Engineer: The target is a putative restriction endonuclease domain-containing protein from Cyanobacteriota.

Target sequence: MVTTTDQQPQTLSLEEFLQQQETKPATEFFYGNLTQKPMPTGKHSRLQSRLAREIDQRTEESEIALALTELRCTFGGRSLVPDIAVIRWENLPWDEDETIGDRFEQCPDWVIEILSPQQPQHLVMEKILFCLQHGTMLGWLIDPYVESVTVFKKDQAPTLHLSTPLPDTQDLALPMLDGLEDWQLYAKDLFGWLKRSTR

Starting nanobody sequence: QVQLQESGGGLVQAGGSLRLSCAASGFTIGDSLMGWYRQAPGKEREFVAWILGPDATLYADSVKGRFTISRDNAKNTVYLQMNSLKPEDTAVYYCARFEIRRGRMIEYWGQGTQVTVSS

This is the structural model for those sequences.
């Protein structure tokens, strides 16, 4: 065997990446590149926390799904850390003692990404499309600065939902994972979570 | 000004192949969600494929395994390689670009190129 250490620089393999210590914020292995996620802003953190809670409140007791935040998902030769990974109960890994397992090696069923100011939108869209390619059923791209949610589903054109709908347009509830059709959440409700409450 | 120009359509026998091209001007395709759609007579326009990057592609089930979307950044062009063509693939094929700007989905569409598959 000819040694390869003298002939070419080595690119990091997925297996080598997964042996590295986790970073804060998390680093993703995507398309052979390492990309560290930005530190969350207040808007990002608030939407992530509240949305995960709203989903779990509707899915956990009935064992439909869990909304997991900052979960490393490794599949299709890539390793991603979605802001929220919604995973159907039948797809969750369980250890022998019936506790949730640590290794998630399938795409989420519903992927939710919340833009930070430093993130180019197209790079976040690439993550969502990659998830859809590997079996994800629903993708949300949330932009807290424009107050929009872009929804991606396989075999449909993307749809855009605004906190303030355009004139002469219908204000539609955000598309949900199958099993949550009776939850009527509008973009205005979601972005309303950023507002200061008065009592 | 964003413009999309399709080419490469034509008449082909069933089982044949065609390659469609979509030349883009007014933007660099490398950062854009681009796609192909098709519309048969009397039917609604339907999704064929999306591309955002070399590994970020998505296909309609009806074309998966037969069609391949790709791009050439140096030529600022998106391609649709269509193999094993069937008469039901007969349609006008449109190139599309989707952009979100100031809370709007802006859709750019080409003029379309006719593909006719004869049995």
């Amino acid at each position: 065997m000819v040694t390869t250490t003298d002939q070419q620089p080595q690119t990091l393999s997925l297996e080598e990446f997964l042996q590295q210590q986790e970073t804060k914020p998390a680093t993703e292995f995507f398309y052979g590149n390492l990309t560290q996620k930005p530190m969350p802003t207040g808007k990002h953190s608030r939407l992530q926390s509240r949305l995960a809670r709203e989903i779990d409140q509707r899915t956990e007791e009935s064992e439909i799904a869990l909304a997991l935040t900052e979960l490393r998902c490794t599949f299709g030769g890539r390793s991603l850390v979605p802001d929220i990974a919604v995973i159907r109960w039948e797809n969750l890994p369980w250890d022998e003692d019936e506790t949730i397992g640590d290794r998630f090696e399938q795409c989420p069923d519903w992927v939710i990404e919340i833009l930070s100011p430093q993130q180019p939108q197209h790079l976040v869209m690439e993550k969502i499309l990659f998830c859809l390619q590997h079996g994800t059923m629903l993708g949300w791209l949330i932009d807290p600065y424009v107050e929009s949610v872009t929804v991606f589903k396989k075999d449909q054109a993307p749809t855009l939902h605004l906190s303030t709908p355009l004139p002469d347009t219908q204000d539609l509830a955000l598309p949900m994972l199958d099993g949550l059709e009776d939850w009527q959440l509008y973009a205005k409700d979601l972005f309303g979570w950023l507002k200061r409450s008065t009592r | 000004q964003v413009q999309l120009q399709e080419s490469g359509g034509g008449l082909v026998q069933a089982g044949g192949s065609l390659r469609l091209s979509c030349a883009a001007s007014g933007f660099t395709i490398g950062d854009s969600l681009m796609g192909w759609y098709r519309q048969a007579p009397g039917k609604e326009r339907e999704f064929v494929a999306w591309i955002l990057g070399p590994d970020a592609t998505l296909y309609a089930d009806s074309v998966k395994g037969r069609f391949t979307i790709s791009r050439d950044n140096a030529k600022n062009t998106v391609y649709l390689q269509m193999n094993s063509l069937k008469p039901e693939d007969t349609a006008v094929y449109y190139c599309a670009r989707f952009e979100i700007r100031r809370g709007r989905m802006i859709e750019y569409w080409g003029q379309g190129t006719q593909v006719t598959v004869s049995s």

Analyst: Every structure and outcome here comes from comparing computer predictions, not from measurement.

Engineer: The binder's Leu58, in CDR2, rests against target Leu132, Gln133 and Lys154. Does Leu58→Thr leave binding intact?

Analyst: No, it is predicted to impair binding severely, and no reliable bound arrangement emerges. Threonine brings a hydroxyl beside target Leu132, so I infer that this spot prefers a nonpolar side chain.

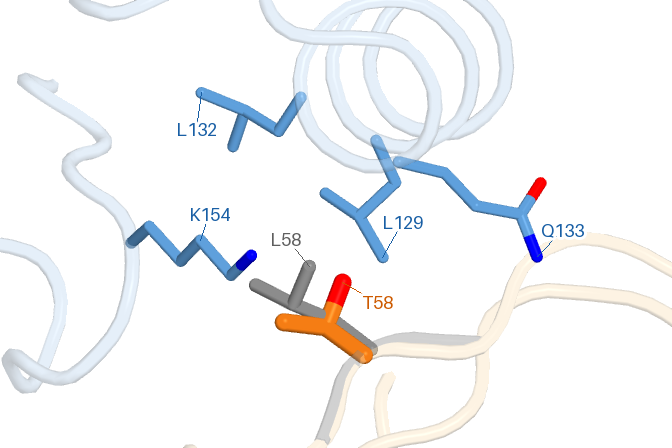
Leu58→Thr overlaid on the earlier design's pose, with the old side chain gray, the new one orange, and target Leu129, Leu132, Gln133 and Lys154 blue. Only one of the repeated predictions is pictured each time, with dashes for its possible hydrogen bonds; only those that persist from model to model count as bonds in the text.

Engineer: Could Leu33→Tyr, Leu52→Gly, Leu58→Ala and Ile100→Leu together cost the binder some grip? Beyond Leu58's contacts, Leu33 touches target Met125, Leu52 meets target His122, Met125 and Glu126, and Ile100 meets target Gln121 and Thr150.

Analyst: Yes, the predicted grip loosens sharply, leaving the binder's placement uncertain. Glycine and alanine probably strip away nonpolar surface that covered the target's helix, though no single substitution can be blamed.

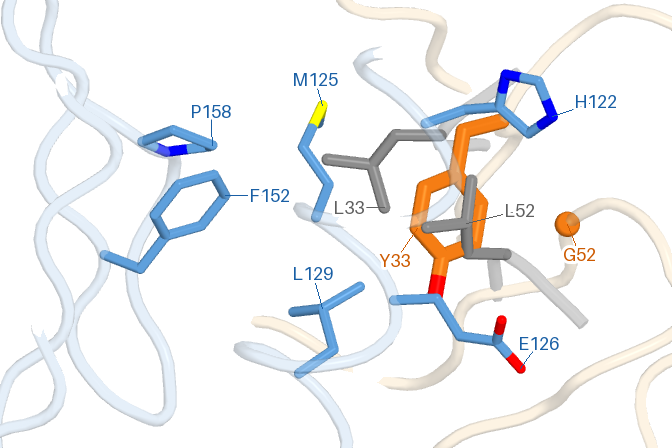
Leu33→Tyr and Leu52→Gly, with target His122, Met125, Glu126 and Leu129.

Engineer: Which way does binding move with Leu33→Met, Ala56→Asp and Leu58→Gln? Both leucines have the contacts already described, and Ala56, in CDR2, touches target Tyr31 and Glu126.

Analyst: Steeply downward in the prediction, with no trustworthy complex. Aspartate might repel target Glu126, and glutamine makes position 58 polar, but their effects cannot be separated from each other or from methionine's.

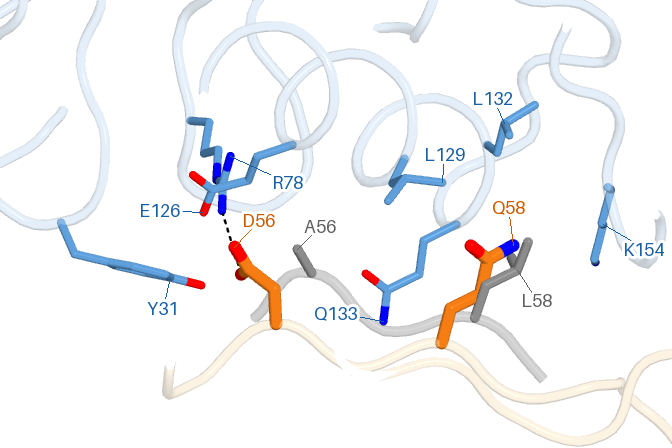
Ala56→Asp and Leu58→Gln, with target Tyr31, Glu126, Leu132 and Lys154.

Engineer: What would you anticipate from Ala56→Tyr alone, replacing that methyl group beside target Tyr31 and Glu126?

Analyst: A decline in predicted binding, so the starting design remains the current lead. The new contacts are uncertain, but an aromatic ring may need more room than this position offers.

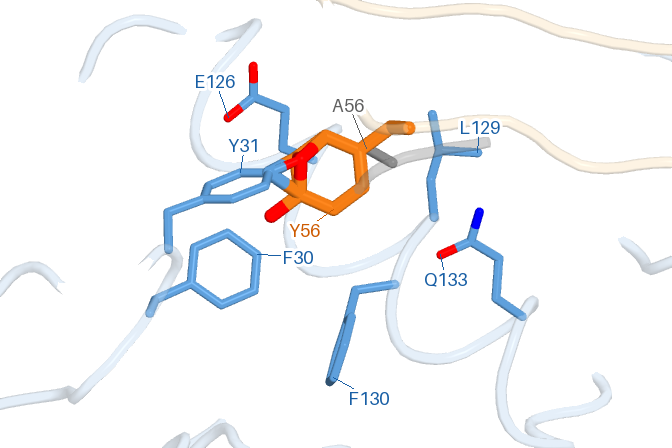
Ala56→Tyr, with target Phe30, Tyr31, Glu126, Leu129 and Phe130.

Engineer: The binder's Pro54, also in CDR2, has no consistent target contact. Does Pro54→Asp leave binding intact?

Analyst: Yes, and it improves predicted binding, making this the current lead. Asp54 finds no steady partner either, and neighboring Asp55 loses its packing and backbone hydrogen bond with target Tyr31. The contacts don't explain the gain; perhaps removing proline lets the loop relax.

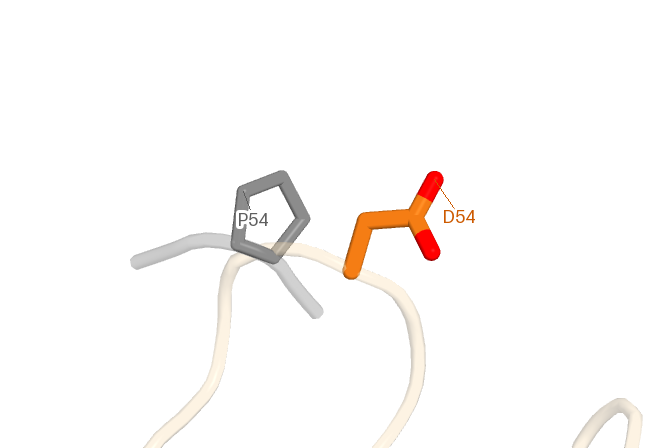
Pro54→Asp, with no target residue near enough to draw.

Engineer: Could Asp31→Thr, Gly53→Ala and Leu58→Phe weaken the hold? Binder Asp31 touches target His122, Gly53 grazes target Glu126, and Leu58 still meets target Leu132, Gln133 and Lys154.

Analyst: Yes, the modelled hold loosens greatly, and the binder has no convincing placement. Phenylalanine may be too bulky, or the turn may need glycine's flexibility; this trial isolates neither.

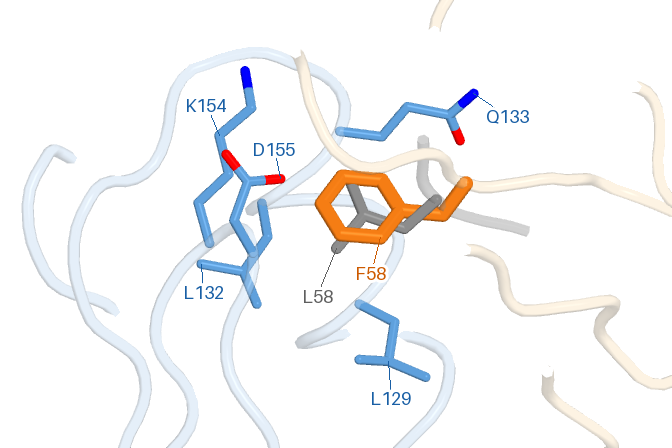
Leu58→Phe, with target Leu129, Leu132, Gln133, Lys154 and Asp155.

Engineer: For Leu33→Tyr by itself, what is the direction of any change? That CDR1 leucine lies against target Met125.

Analyst: Downward: predicted binding deteriorates badly, with no dependable complex. This substitution is therefore damaging even without its earlier companions, possibly because the larger ring crowds the target's helix.

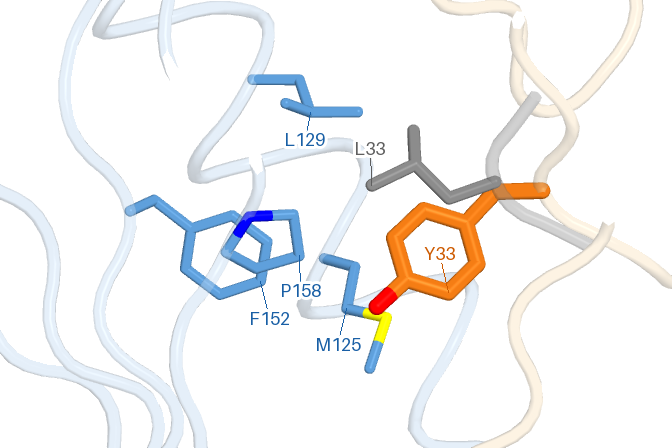
Leu33→Tyr, with target Met125, Leu129, Phe152 and Pro158.

Engineer: In CDR3, Ile100 sits against target Gln121 and Thr150. What would you expect from Ile100→Thr?

Analyst: A decline in computed binding. Threonine still touches target Gln121 and adds a hydrogen bond to it, but loses Thr150. The new bond apparently fails to repay the lost nonpolar packing.

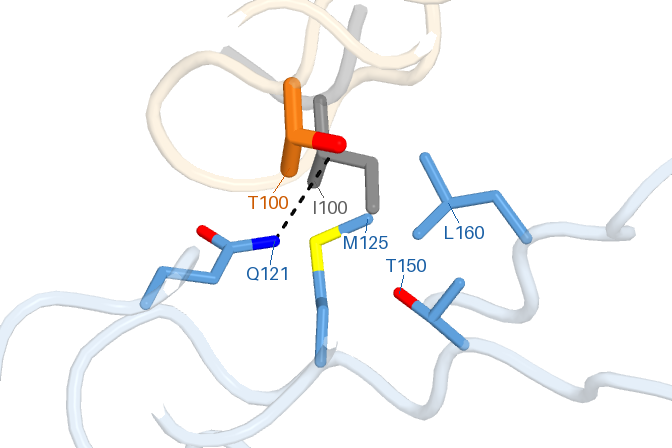
Ile100→Thr, with target Gln121, Met125, Thr150 and Leu160.

Engineer: Does Leu58→Val preserve binding, given the leucine's contacts with target Leu132, Gln133 and Lys154?

Analyst: Yes, and predicted binding improves greatly, so Val58 joins Asp54 in the current lead. Valine keeps those contacts and adds target Leu129. Elsewhere, binder Arg102 gains a salt bridge to target Asp143, while Ile100 reaches target Phe152 and trades packing against Gln121 for a backbone hydrogen bond. Binder Asp31 and Leu33 let go of target His122 and Met125, respectively.

The shorter side chain may let the whole binder settle differently. Threonine has nearly valine's shape yet fared poorly, which suggests that this site wants something both compact and nonpolar.

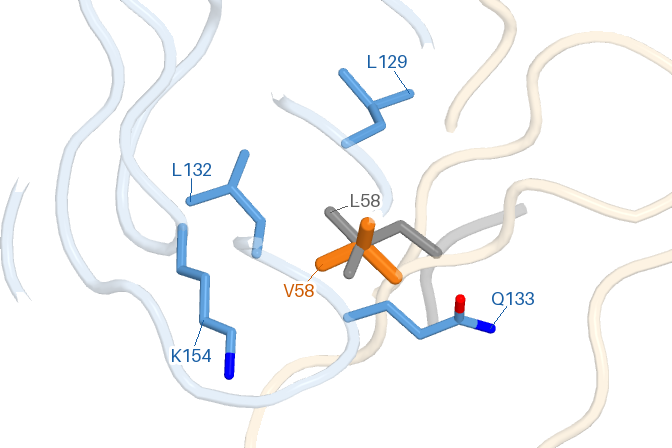
Leu58→Val, with target Leu129, Leu132, Gln133 and Lys154.

Engineer: Could Asp31→Asn, Thr57→Arg and Met105→Leu cost some grip? Binder Asp31 now lacks a steady partner, Thr57 has a backbone hydrogen bond with target Gln133, and Met105, in CDR3, lies along target Pro158, Thr159 and Leu160.

Analyst: No, the predicted grip tightens, and all three enter the current lead. Asn31 touches target His122, while Arg57 and Leu105 keep their predecessors' contacts. Binder Trp50 gains target Lys153, Asp55 regains target Tyr31, and Asp54 forms a backbone hydrogen bond with target Glu126. However, Ile100 leaves target Phe152, and Arg102's salt bridge disappears. Better seating of CDR2 may explain the gain, but no one substitution earns the credit.

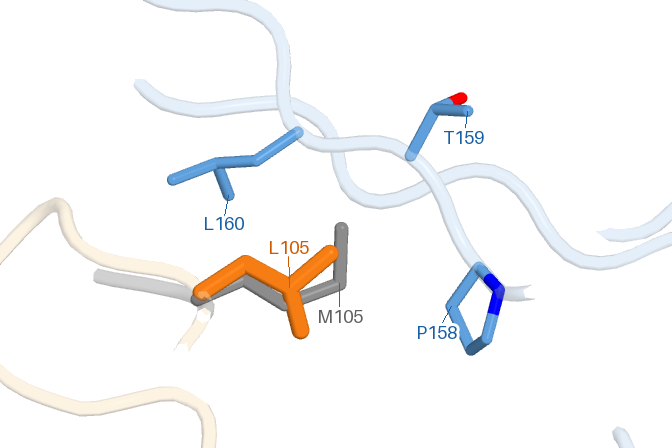
Met105→Leu, with target Pro158, Thr159 and Leu160.

Engineer: Binder Asp54 now has that backbone hydrogen bond with target Glu126. Which way does Asp54→Glu shift binding?

Analyst: Neither way: predicted binding is about the same, and the current lead keeps Asp54. Glutamate retains both the bond and the charge, so side-chain length seems to matter little here.

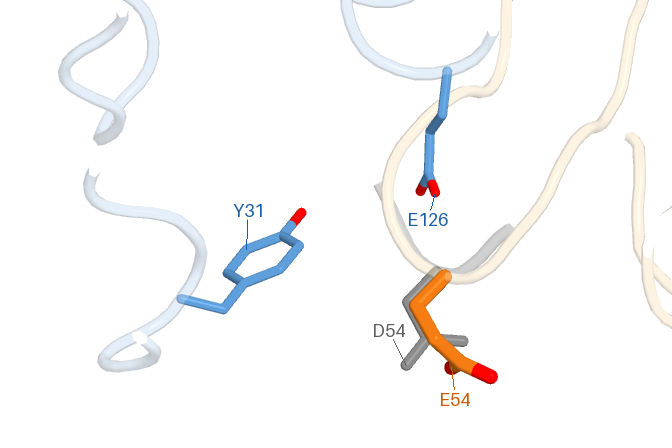
Asp54→Glu, with target Tyr31 and Glu126.

Engineer: What do you anticipate from Trp50→Thr, Val58→Met, Arg104→Phe and Glu107→Val? Trp50, in CDR2, touches target Leu129, Leu132, Phe152, Lys153 and Pro158, and Val58 meets target Leu129, Leu132, Gln133 and Lys154. In CDR3, Arg104 only brushes target Leu160 and Leu166, and Glu107 has no regular partner.

Analyst: A large decline in predicted binding, with no credible docking. Threonine probably cannot fill the broad space tryptophan covers, and methionine may be too long for position 58, although these changes are not isolated.

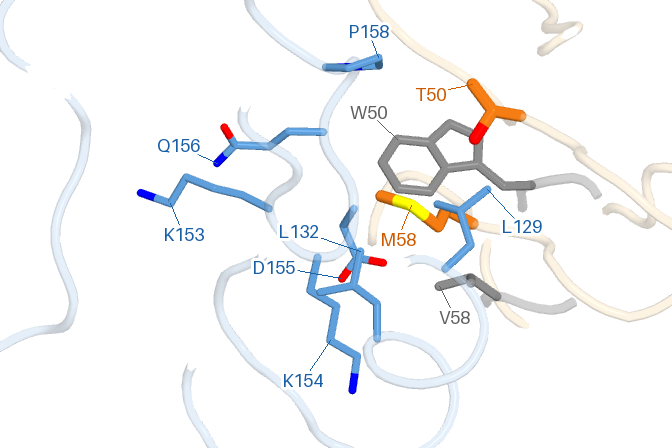
Val58→Met and Trp50→Thr, with target Leu129, Leu132, Lys153, Lys154 and Pro158.

Engineer: Does binding survive Asn31→Asp, Gly53→Asn, Ala56→Lys and Arg57→Leu? Binder Asn31 touches target His122, Gly53 skims target Glu126, Ala56 now rests on target Leu129, and Arg57 has the backbone bond with target Gln133.

Analyst: No, the combination is predicted to impair it severely, and the new contacts cannot be trusted. Crowding at the small CDR2 positions 53 and 56 is plausible and would fit the Ala56→Tyr result, but the other substitutions may contribute.

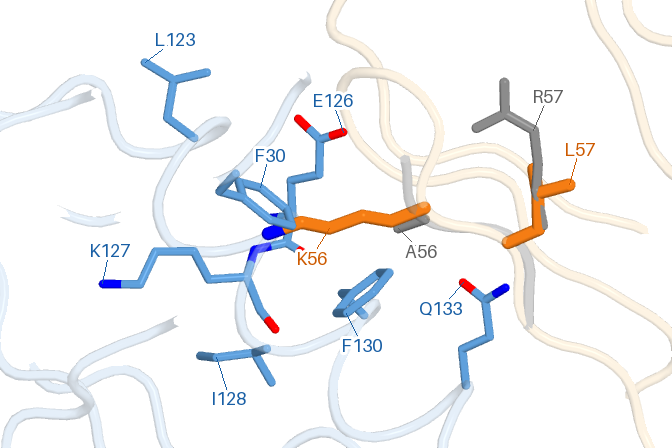
Ala56→Lys and Arg57→Leu overlaid on the earlier design's pose, with target Phe30, Glu126, Phe130 and Gln133.

Engineer: Could Gly30→Ile, Ser32→Ala, Asp55→Tyr and Arg101→Leu loosen the grip? Of these binder residues, only Asp55 steadily contacts the target. It touches target Phe30, Tyr31 and Phe130, forms a salt bridge with Arg78, and has a backbone hydrogen bond with Glu126, whose negative charge lies close to its own.

Analyst: No, the modelled grip tightens, and all four pass into the current lead. Tyr55 lies against target Tyr31, Arg78 and Glu126 and keeps the backbone bond, giving up the salt bridge and the Phe30 and Phe130 contacts. Relief of charge repulsion may outweigh those losses. The other three still make no steady contact, but could influence loop shape.

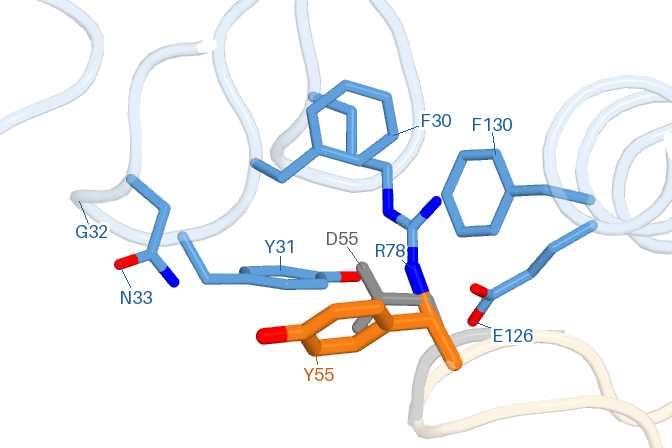
Asp55→Tyr, with target Phe30, Tyr31, Arg78, Glu126 and Phe130.

Engineer: In which direction do Leu52→Asp, Arg57→Tyr, Phe98→Ser and Gly103→Tyr move binding? Leu52 covers target Met125, Glu126 and Leu129, and Arg57 retains its backbone bond with target Gln133. In CDR3, Phe98 meets target Ala157 and Pro158, while Gly103 grazes target Val146, Leu160 and Leu162.

Analyst: Sharply downward in the prediction, with no well-defined complex, so the current lead stands. Aspartate would put a negative charge near target Glu126, and serine would remove aromatic packing. Either could hurt, as could the added tyrosines.

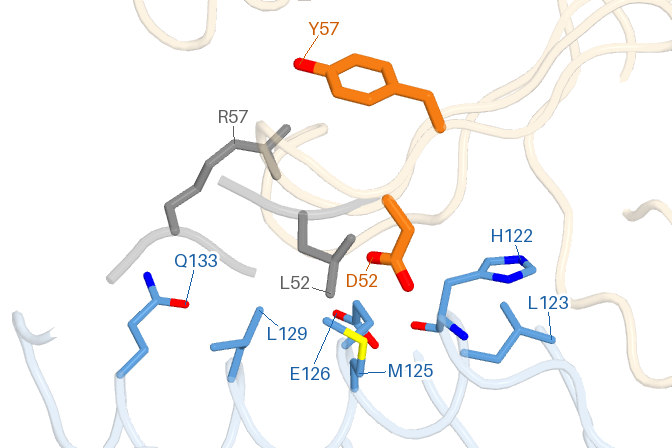
Leu52→Asp and Arg57→Tyr, with target Met125, Glu126, Leu129 and Gln133.

Engineer: Which design is best overall?

Analyst: The one carrying Gly30→Ile, Asp31→Asn, Ser32→Ala, Pro54→Asp, Asp55→Tyr, Thr57→Arg, Leu58→Val, Arg101→Leu and Met105→Leu. It is predicted to bind far better than the start, with a confidently modelled interface.

Its sequence: QVQLQESGGGLVQAGGSLRLSCAASGFTIINALMGWYRQAPGKEREFVAWILGDYARVYADSVKGRFTISRDNAKNTVYLQMNSLKPEDTAVYYCARFEILRGRLIEYWGQGTQVTVSS

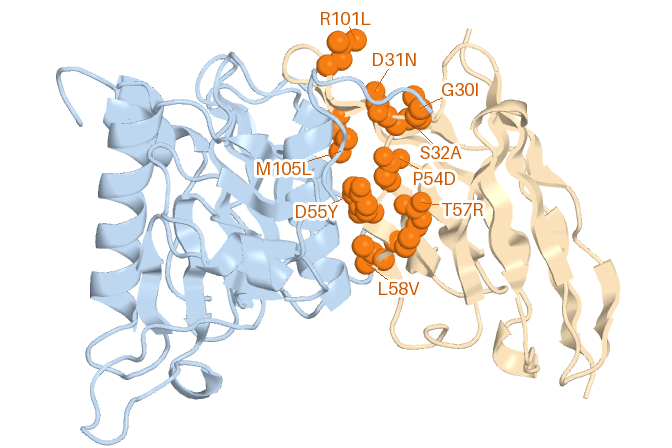
The whole final complex, with the target pale blue, the binder pale orange, and side chains that differ from the start as orange spheres.

Engineer: What does this target want from a binder?

Analyst: The predictions favor a nonpolar CDR2 core against the target helix that carries Met125, Leu129 and Leu132: broad Trp50, aliphatic Leu52, small Ala56 and compact Val58, the clearest single gain. In CDR3, they favor hydrophobic Ile100 against target Gln121 and Thr150, with Phe98 and Leu105 covering target Ala157 through Leu160.

Around that core, binder positions 54 and 55 make backbone hydrogen bonds with target Glu126, and position 57 makes one with target Gln133. Aspartate and glutamate serve about equally at 54, while neutral Asn31 and Tyr55 have support only from combined substitutions. The framework contributes too, with Tyr37 against target Ala157, Phe47 against target Asp155, and Asp61 in a salt bridge with target Lys154.

The predictions argue against tyrosine at binder positions 33 or 56, threonine at 58 or 100, and proline at 54. Less directly, the combined trials discourage shrinking Trp50, Leu52 or Phe98, enlarging Gly53, or placing a charge at 52 or 56.